Client: My target is a plasmid stabilization system protein from Alphaproteobacteria: MSLRFSPAAERDLEAIADYIAQDNPGRALSFIAELRQTAADIEDNPLAWPERSDLLPGLRMRPFGRYLVFYRPDQNGVRIERIFHASRDVGGGNV

The starting nanobody is: QVQLVESGGGLVQAGGSLRLSCAASGRTSSVVIMGWFRQAPGKERESVAAIWVDDDEPHYADSVKGRFTISRDNSKNTVYLQMNSLKPEDTAVYYCAAYRASSLASGGSPGYWGQGTQVTVSS

The two are predicted to dock like this:
Amino acid sequence: MSLRFSPAAERDLEAIADYIAQDNPGRALSFIAELRQTAADIEDNPLAWPERSDLLPGLRMRPFGRYLVFYRPDQNGVRIERIFHASRDVGGGNV
Amino acid sequence: QVQLVESGGGLVQAGGSLRLSCAASGRTSSVVIMGWFRQAPGKERESVAAIWVDDDEPHYADSVKGRFTISRDNSKNTVYLQMNSLKPEDTAVYYCAAYRASSLASGGSPGYWGQGTQVTVSS
Repeated sequence: MSLRFSPAAERDLEAIADYIAQDNPGRALSFIAELRQTAADIEDNPLAWPERSDLLPGLRMRPFGRYLVFYRPDQNGVRIERIFHASRDVGGGNV
Repeated sequence: QVQLVESGGGLVQAGGSLRLSCAASGRTSSVVIMGWFRQAPGKERESVAAIWVDDDEPHYADSVKGRFTISRDNSKNTVYLQMNSLKPEDTAVYYCAAYRASSLASGGSPGYWGQGTQVTVSS
């Protein structure tokens, strides 16, 4: 059983932390811990949240506040694919 | 405000290859997923291949793994589908689709779609 983050998901976490830390560094740290705990909760129950195969084959998504946690279950655990803020495309955010 | 134009479809014999192209224009900076779907007559549309725009990790339906390759040319906002070892069951209209981040949430905005390009594989 394993919980893994894709390289893109690790970069997503860093960007989220940097964004929050501009105004509240302590909240940046605590929120990243909450996101990592959400991923651990997904690993405990990987089929609990809806499929999003309409976006990508085999994809699932769990909302967490205003964030969307995309993941794929497999035989031995969960891979976190991406973590996006739901309003990312309105503010000129970049990849 | 994203426009998608597919090209490259046609008639090909079984075992042959085709390369589809999808050029995206308009407000493309917010697009986070691009992919290919197909719909055969009388069947529901199904996802074939898709890619996260900001990385190179492609994803495929089981029915096409090992035969189809999705790729992207970021400088031209273009996504390609290289289809090898084509079979008659690959016959369908192939659609390019693009999704913005706001399309990803439950109940979010719809994705953008091209008009489709016909692929016909004869035996």

Where do they meet?

Consultant: Numbering each chain sequentially, the binder's CDR2 and CDR3 cover the target's Leu55, Leu56, Leu59, Leu68, Phe70 and Phe84. Charged target residues surround this hydrophobic patch, including Arg52, Asp54, Arg79, Arg82, Arg88 and Asp89. Every structure and outcome here is computed, not measured. Mutated residues are always the binder's, and their partners the target's.

Client: Trp52 touches Leu56, Leu59, Phe70, Arg82 and Phe84; His59 touches Leu56 and hydrogen-bonds to Arg72. Suppose I claim Trp52→Phe/His59→Asp beats the start. Agree?

Consultant: Disagree; predicted binding is far worse, with no reliable pose. A smaller ring may underfill the patch, though either mutation could be responsible.

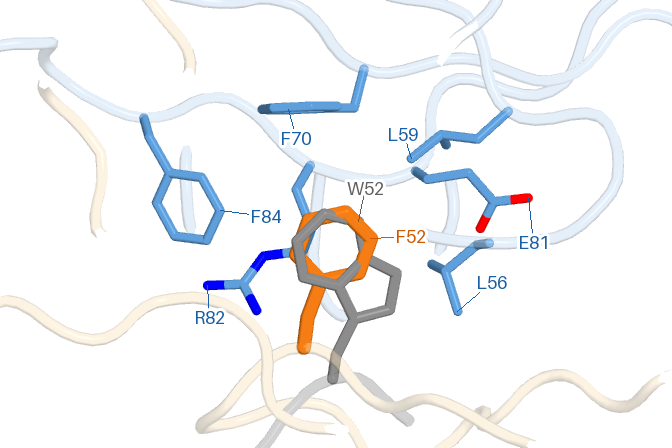
Trp52→Phe near target Leu56, Phe70 and Phe84, with the old side chain gray, the new orange and target residues blue. These views use one predicted model apiece and draw its polar contacts as dashes; a bond that most other predictions lack is treated as absent in the text.

Client: Arg100 forms a salt bridge with Asp89. Your verdict on Arg100→Asn?

Consultant: Much looser, by prediction, and the model cannot place the binder confidently. Short, neutral asparagine cannot keep that charge pairing, which probably matters here.

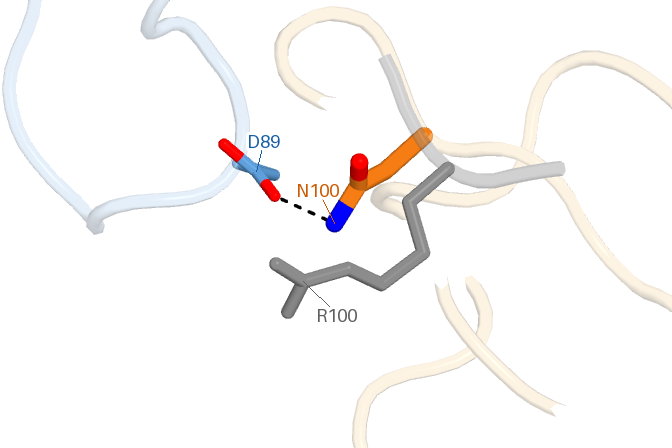
Arg100→Asn beside target Asp89.

Client: Binder Asp54 pairs with Arg82 and Arg88, Asp55 grazes Ala8 and Arg11, and Arg100 pairs with Asp89. What does Asp54→Asn/Asp55→Gln/Arg100→Val do?

Consultant: It greatly loosens the modelled interaction, leaving the pose uncertain. Three charges vanish together, so lost salt bridges are a plausible cause.

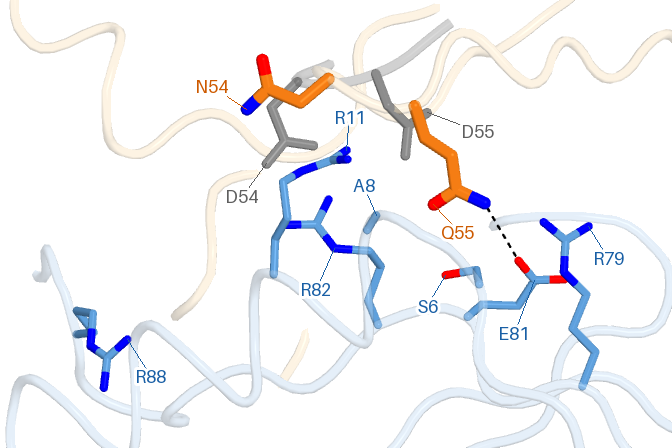
Asp54→Asn/Asp55→Gln near target Arg11, Arg82 and Arg88.

Client: Tyr99 touches Leu55 and hydrogen-bonds to target Asp54's backbone; Ala105 touches Leu68. Would Tyr99→Val/Ala105→Val be worth keeping?

Consultant: Not especially; predicted binding barely changes. Val99 keeps Leu55 but loses the hydrogen bond, and Val105 meets Ala86 instead. Gains and losses may cancel. The start remains the running best.

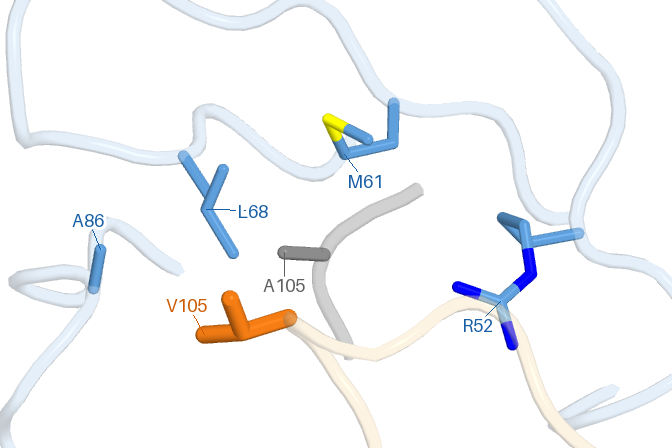
Ala105→Val near target Leu68 and Ala86.

Client: Ile33 touches Leu56, Ala101 touches Arg88 and Asp89, and Ser102 hydrogen-bonds to Asp89. Ile33→Val/Ala101→Gly/Ser102→Asn: up, down or flat?

Consultant: Sharply down in the predictions, without a dependable pose. Trimming two side chains may cost packing, and glycine may make CDR3 floppier.

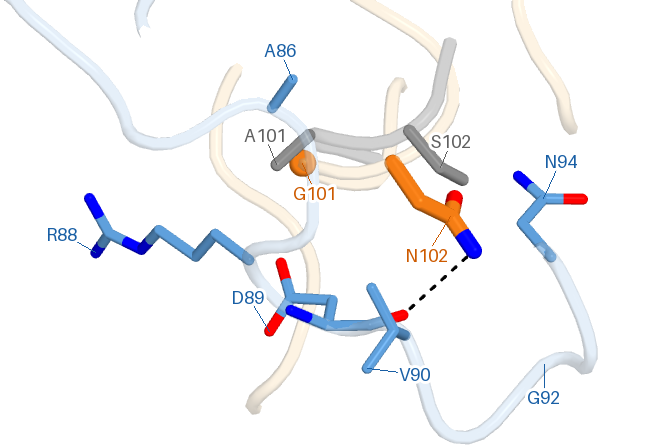
Ala101→Gly/Ser102→Asn near target Arg88 and Asp89.

Client: I'm considering Asp54→Arg/His59→Tyr, at the binder residues that engage Arg82, Arg88 and Arg72. Worth it?

Consultant: Probably not; binding is predicted to fall, and no convincing pose emerges. Arg54 would face two like charges, although the tyrosine may also contribute.

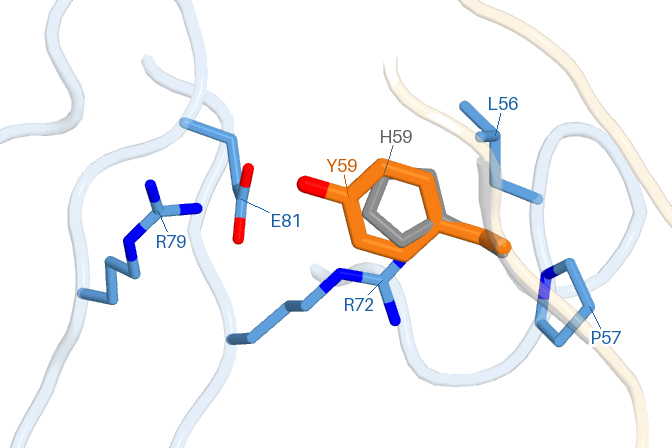
His59→Tyr, laid onto the earlier pose, near target Leu56 and Arg72.

Client: Ile33 and Ala50 rest on Leu56, while Ser103 skims Arg52. Would you agree that Ile33→Thr/Ala50→Met/Ser103→Leu improves on the running best?

Consultant: No, it is predicted to bind far worse, and its placement is unclear. Threonine adds polarity and methionine adds bulk around Leu56, which may spoil the fit.

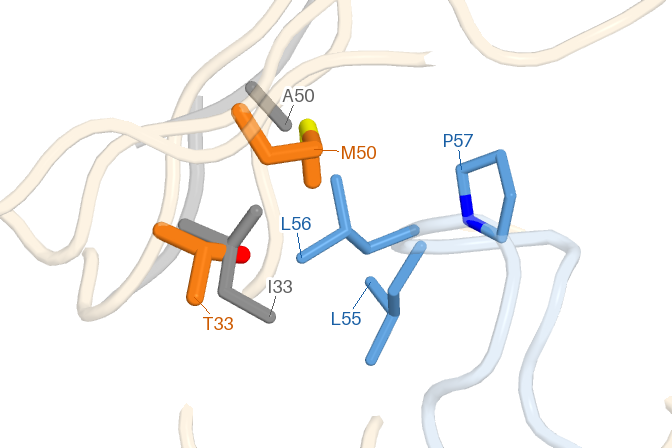
Ile33→Thr/Ala50→Met near target Leu55, Leu56 and Pro57.

Client: Trp52 spans the patch, and Tyr99 touches Leu55 and target Asp54. Is Trp52→Leu/Tyr99→Asn tighter, looser or the same?

Consultant: Far looser in the model, with no trustworthy pose. Leucine probably cannot cover what tryptophan does, but Asn99 is not tested separately.

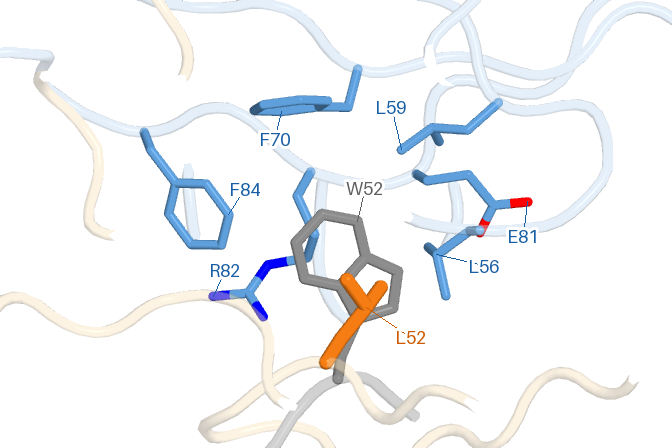
Trp52→Leu near target Leu56, Phe70 and Phe84.

Client: Ser103 and Ser106 brush Arg52, and Ser106 also brushes Met61. What does Ser103→Met/Ser106→Asn do?

Consultant: It tightens the predicted interaction and becomes the running best. Met103 has no stable partner and Asn106 only grazes Arg52. Binder Trp52 gains Glu81, while Tyr99 loses its hydrogen bond. These contacts don't explain the gain.

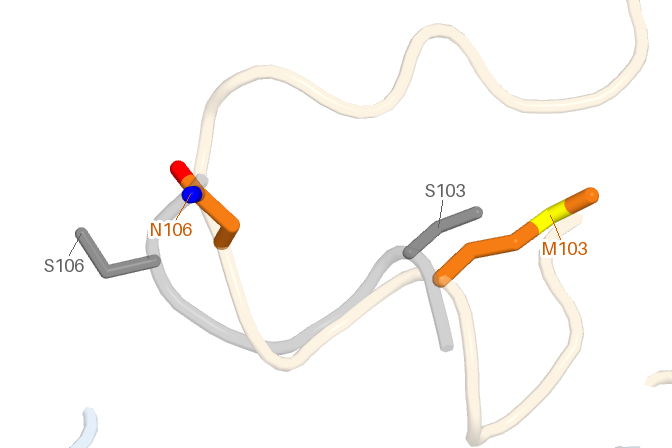
Ser103→Met/Ser106→Asn, with no target residue close enough to draw.

Client: Tyr99 now just rests on Leu55. Would Tyr99→Arg be worth adopting?

Consultant: Yes, computed binding improves, so it joins the running best. Arg99 keeps Leu55, binder Ser109 hydrogen-bonds to target Asp54, and binder Asn106's backbone bonds to Arg52. A long, positive side chain may suit a leucine next to an aspartate.

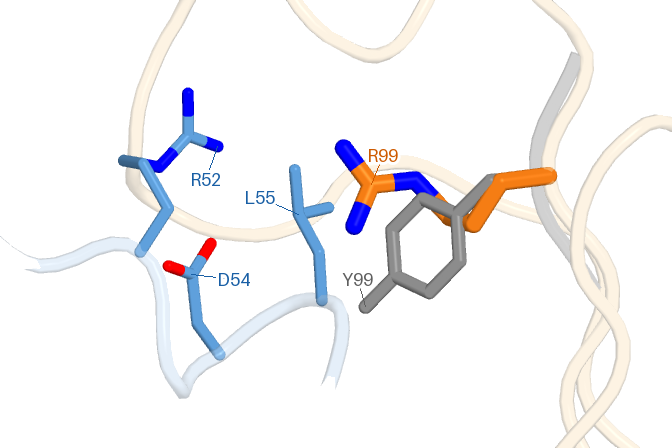
Tyr99→Arg near target Arg52, Asp54 and Leu55.

Client: Ala101 touches Phe84 and Arg88, with a backbone bond to Asp89; Met103 has no lasting contact. Which way does Ala101→Arg/Met103→Ser move binding?

Consultant: Up, by prediction, and both carry forward. Arg101 lies on Phe84 and hydrogen-bonds to Arg88's backbone, while Ser103 grazes Arg52 and Leu55. Binder Asn106 gains a hydrogen bond to Arg52, though binder Arg100 and Ser102 lose Asp89 contacts. Arginine's reach may help, but its share is unknown.

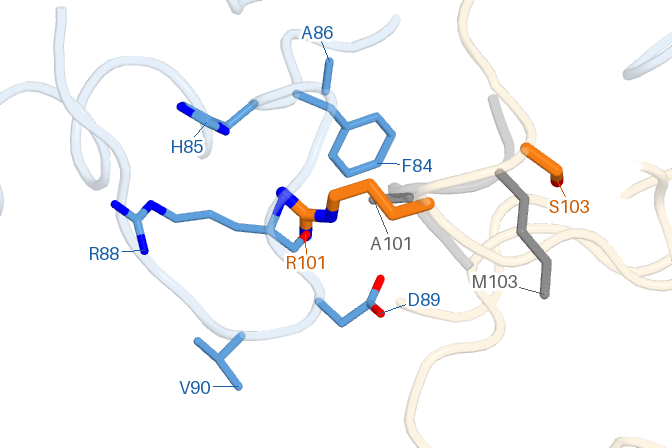
Ala101→Arg/Met103→Ser, with target Phe84, Arg88 and Asp89.

Client: Ser30 skims Asp89, and Ala50 sits on Leu56. Is Ser30→Pro/Ala50→Ile worth a try?

Consultant: Probably not; a large drop is predicted. Pro30 grazes Asp89 and Val95, and Ile50 still meets Leu56. However, binder Phe37, Trp52 and His59 each lose an interaction, suggesting that added bulk displaces neighbors, or that proline disturbs CDR1.

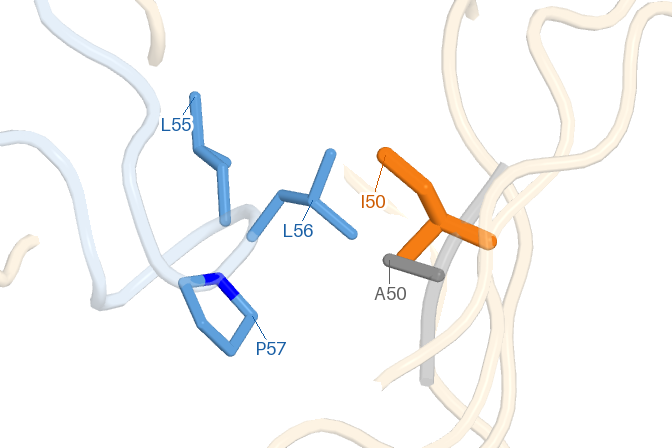
Ala50→Ile near target Leu55, Leu56 and Pro57.

Client: Trp52 covers the patch; Glu57 pairs with Arg79 but lies near the like-charged Glu81. Say I claim Trp52→Gln/Glu57→Gly beats the running best.

Consultant: I disagree; modelled binding is far worse and the pose unresolved. Losing both a broad aromatic surface and a salt bridge probably outweighs any relief from repulsion.

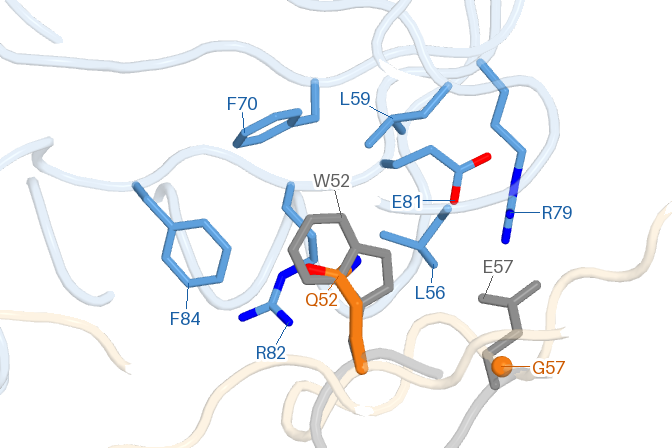
Trp52→Gln/Glu57→Gly, laid onto the earlier pose, near target Phe70, Arg79 and Glu81.

Client: Leu104 nestles against Leu55, Phe70 and Phe84, its backbone bonded to Arg52. Your verdict on Leu104→Gln?

Consultant: Much looser, the predictions say, with no credible pose. Glutamine is similar in size, but its polar amide probably suits these hydrophobic neighbors poorly.

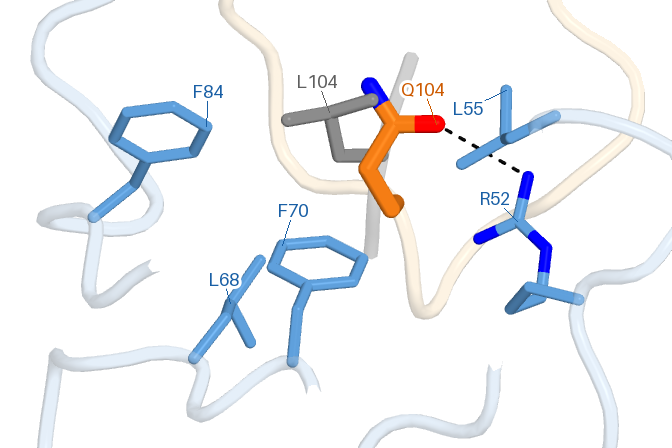
Leu104→Gln near target Leu55, Phe70 and Phe84.

Client: And what does Leu104→Ser do among those same neighbors?

Consultant: It greatly weakens the computed interaction, again leaving placement uncertain. Small, polar serine would leave the space unfilled. Both single mutations point to leucine as an anchor.

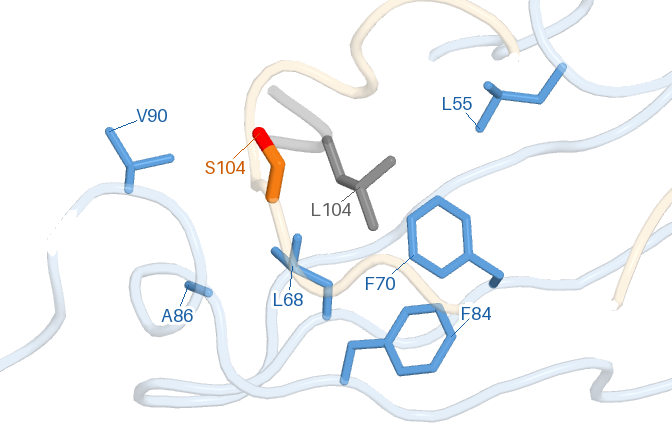
Leu104→Ser near target Leu55, Phe70 and Phe84.

Client: Asp55 touches Ala8, Arg99 touches Leu55 and bonds to target Asp54's backbone, and Leu104 sits as before. Would Asp55→Glu/Arg99→Pro/Leu104→Tyr be worth keeping?

Consultant: No, predicted binding declines steeply. Glu55 gains a salt bridge to Arg11 and Tyr104 keeps leucine's partners, but Pro99 loses the hydrogen bond and binder Trp52 loses Phe70. Tyrosine may crowd the site, or proline may distort CDR3.

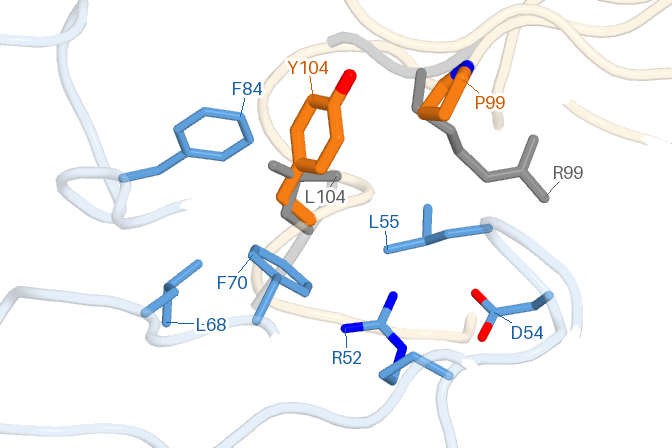
Arg99→Pro/Leu104→Tyr near target Asp54, Leu55, Phe70 and Phe84.

Client: Arg99 has those same contacts, Ser102 grazes Ala86 and Asp89, and Ala105 touches Leu68. Arg99→Lys/Ser102→Asp/Ala105→Pro: up, down or flat?

Consultant: Up in the model, making this the running best. Lys99 and Pro105 keep their predecessors' contacts, and Asp102 has no steady partner. Binder Arg101 gains Asp89 and a bond to His85's backbone, and binder Ile33 reaches Leu55. Proline may steady the loop, though no mutation is isolated.

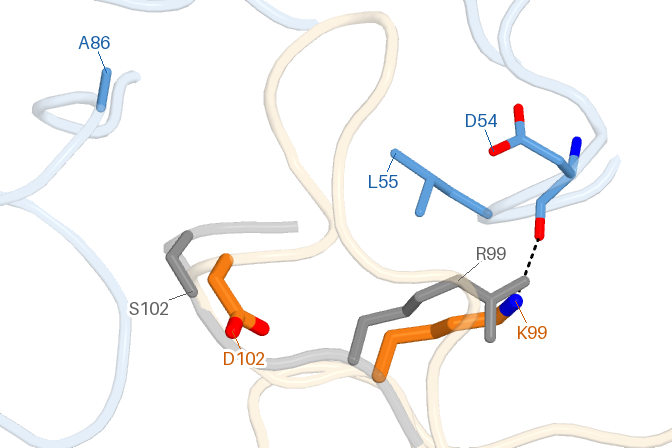
Arg99→Lys/Ser102→Asp near target Asp54, Leu55 and Ala86.

Client: Ile33 touches Leu55 and Leu56, Asp55 touches Ala8, and Pro105 touches Leu68. Is Ile33→Leu/Asp55→Trp/Pro105→Glu worth it?

Consultant: Probably not; binding is expected to fall sharply. Leu33 keeps both leucines, Trp55 adds Pro7 and Arg11, and Glu105 adds Ala86. Yet binder Trp52 loses Leu59 and Phe70, and binder Arg101 loses His85. New contacts at the edge seemingly come at the center's expense.

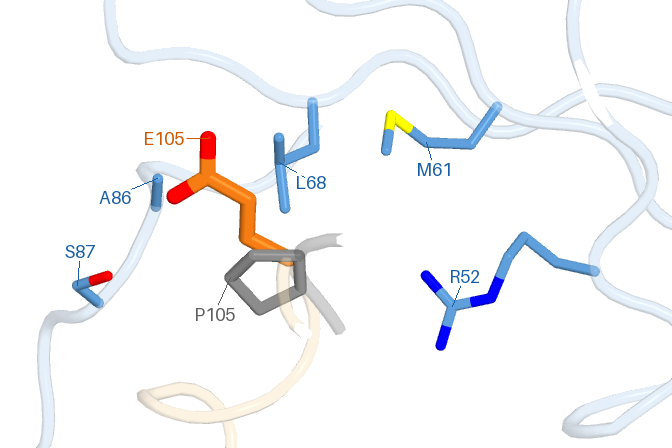
Pro105→Glu near target Leu68 and Ala86.

Client: Which candidate is best overall?

Consultant: The one carrying Tyr99→Lys/Ala101→Arg/Ser102→Asp/Ala105→Pro/Ser106→Asn relative to the start. It is predicted to bind far better, with a confidently modelled interface.

Its sequence is: QVQLVESGGGLVQAGGSLRLSCAASGRTSSVVIMGWFRQAPGKERESVAAIWVDDDEPHYADSVKGRFTISRDNSKNTVYLQMNSLKPEDTAVYYCAAKRRDSLPNGGSPGYWGQGTQVTVSS

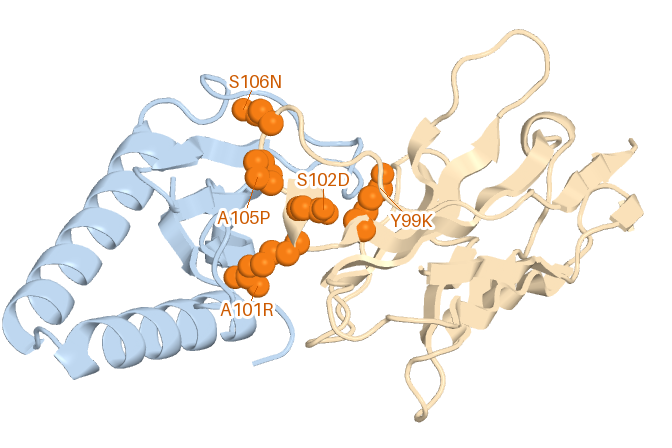
The final complex, target pale blue and binder pale orange, with side chains that differ from the start as orange spheres.

Client: So what does this target want?

Consultant: The predictions favor a closely fitted hydrophobic center, with binder Trp52 and Leu104 covering target Leu55, Leu56, Phe70 and Phe84, supported by binder Ile33 and a small Ala50. The evidence is cleanest for Leu104, since Trp52 only changes alongside other mutations.

Around that center, they favor acidic binder residues at 54 and 57 facing target Arg82 and Arg79, and binder His59 bonding to target Arg72. In CDR3, they favor a long, positive side chain at 99, arginine at 101 reaching target Asp89 and nearby backbone, compact Pro105 on target Leu68, and Asn106 bonding to target Arg52. Keep binder Arg100 too: replacing it early is costly in the model, although Arg101 holds the Asp89 salt bridge in the final design.

They argue against polar residues at binder position 104, smaller residues at 52, bulk at 50, removing the rim's charge pairs, and adding outer contacts that disturb the central packing.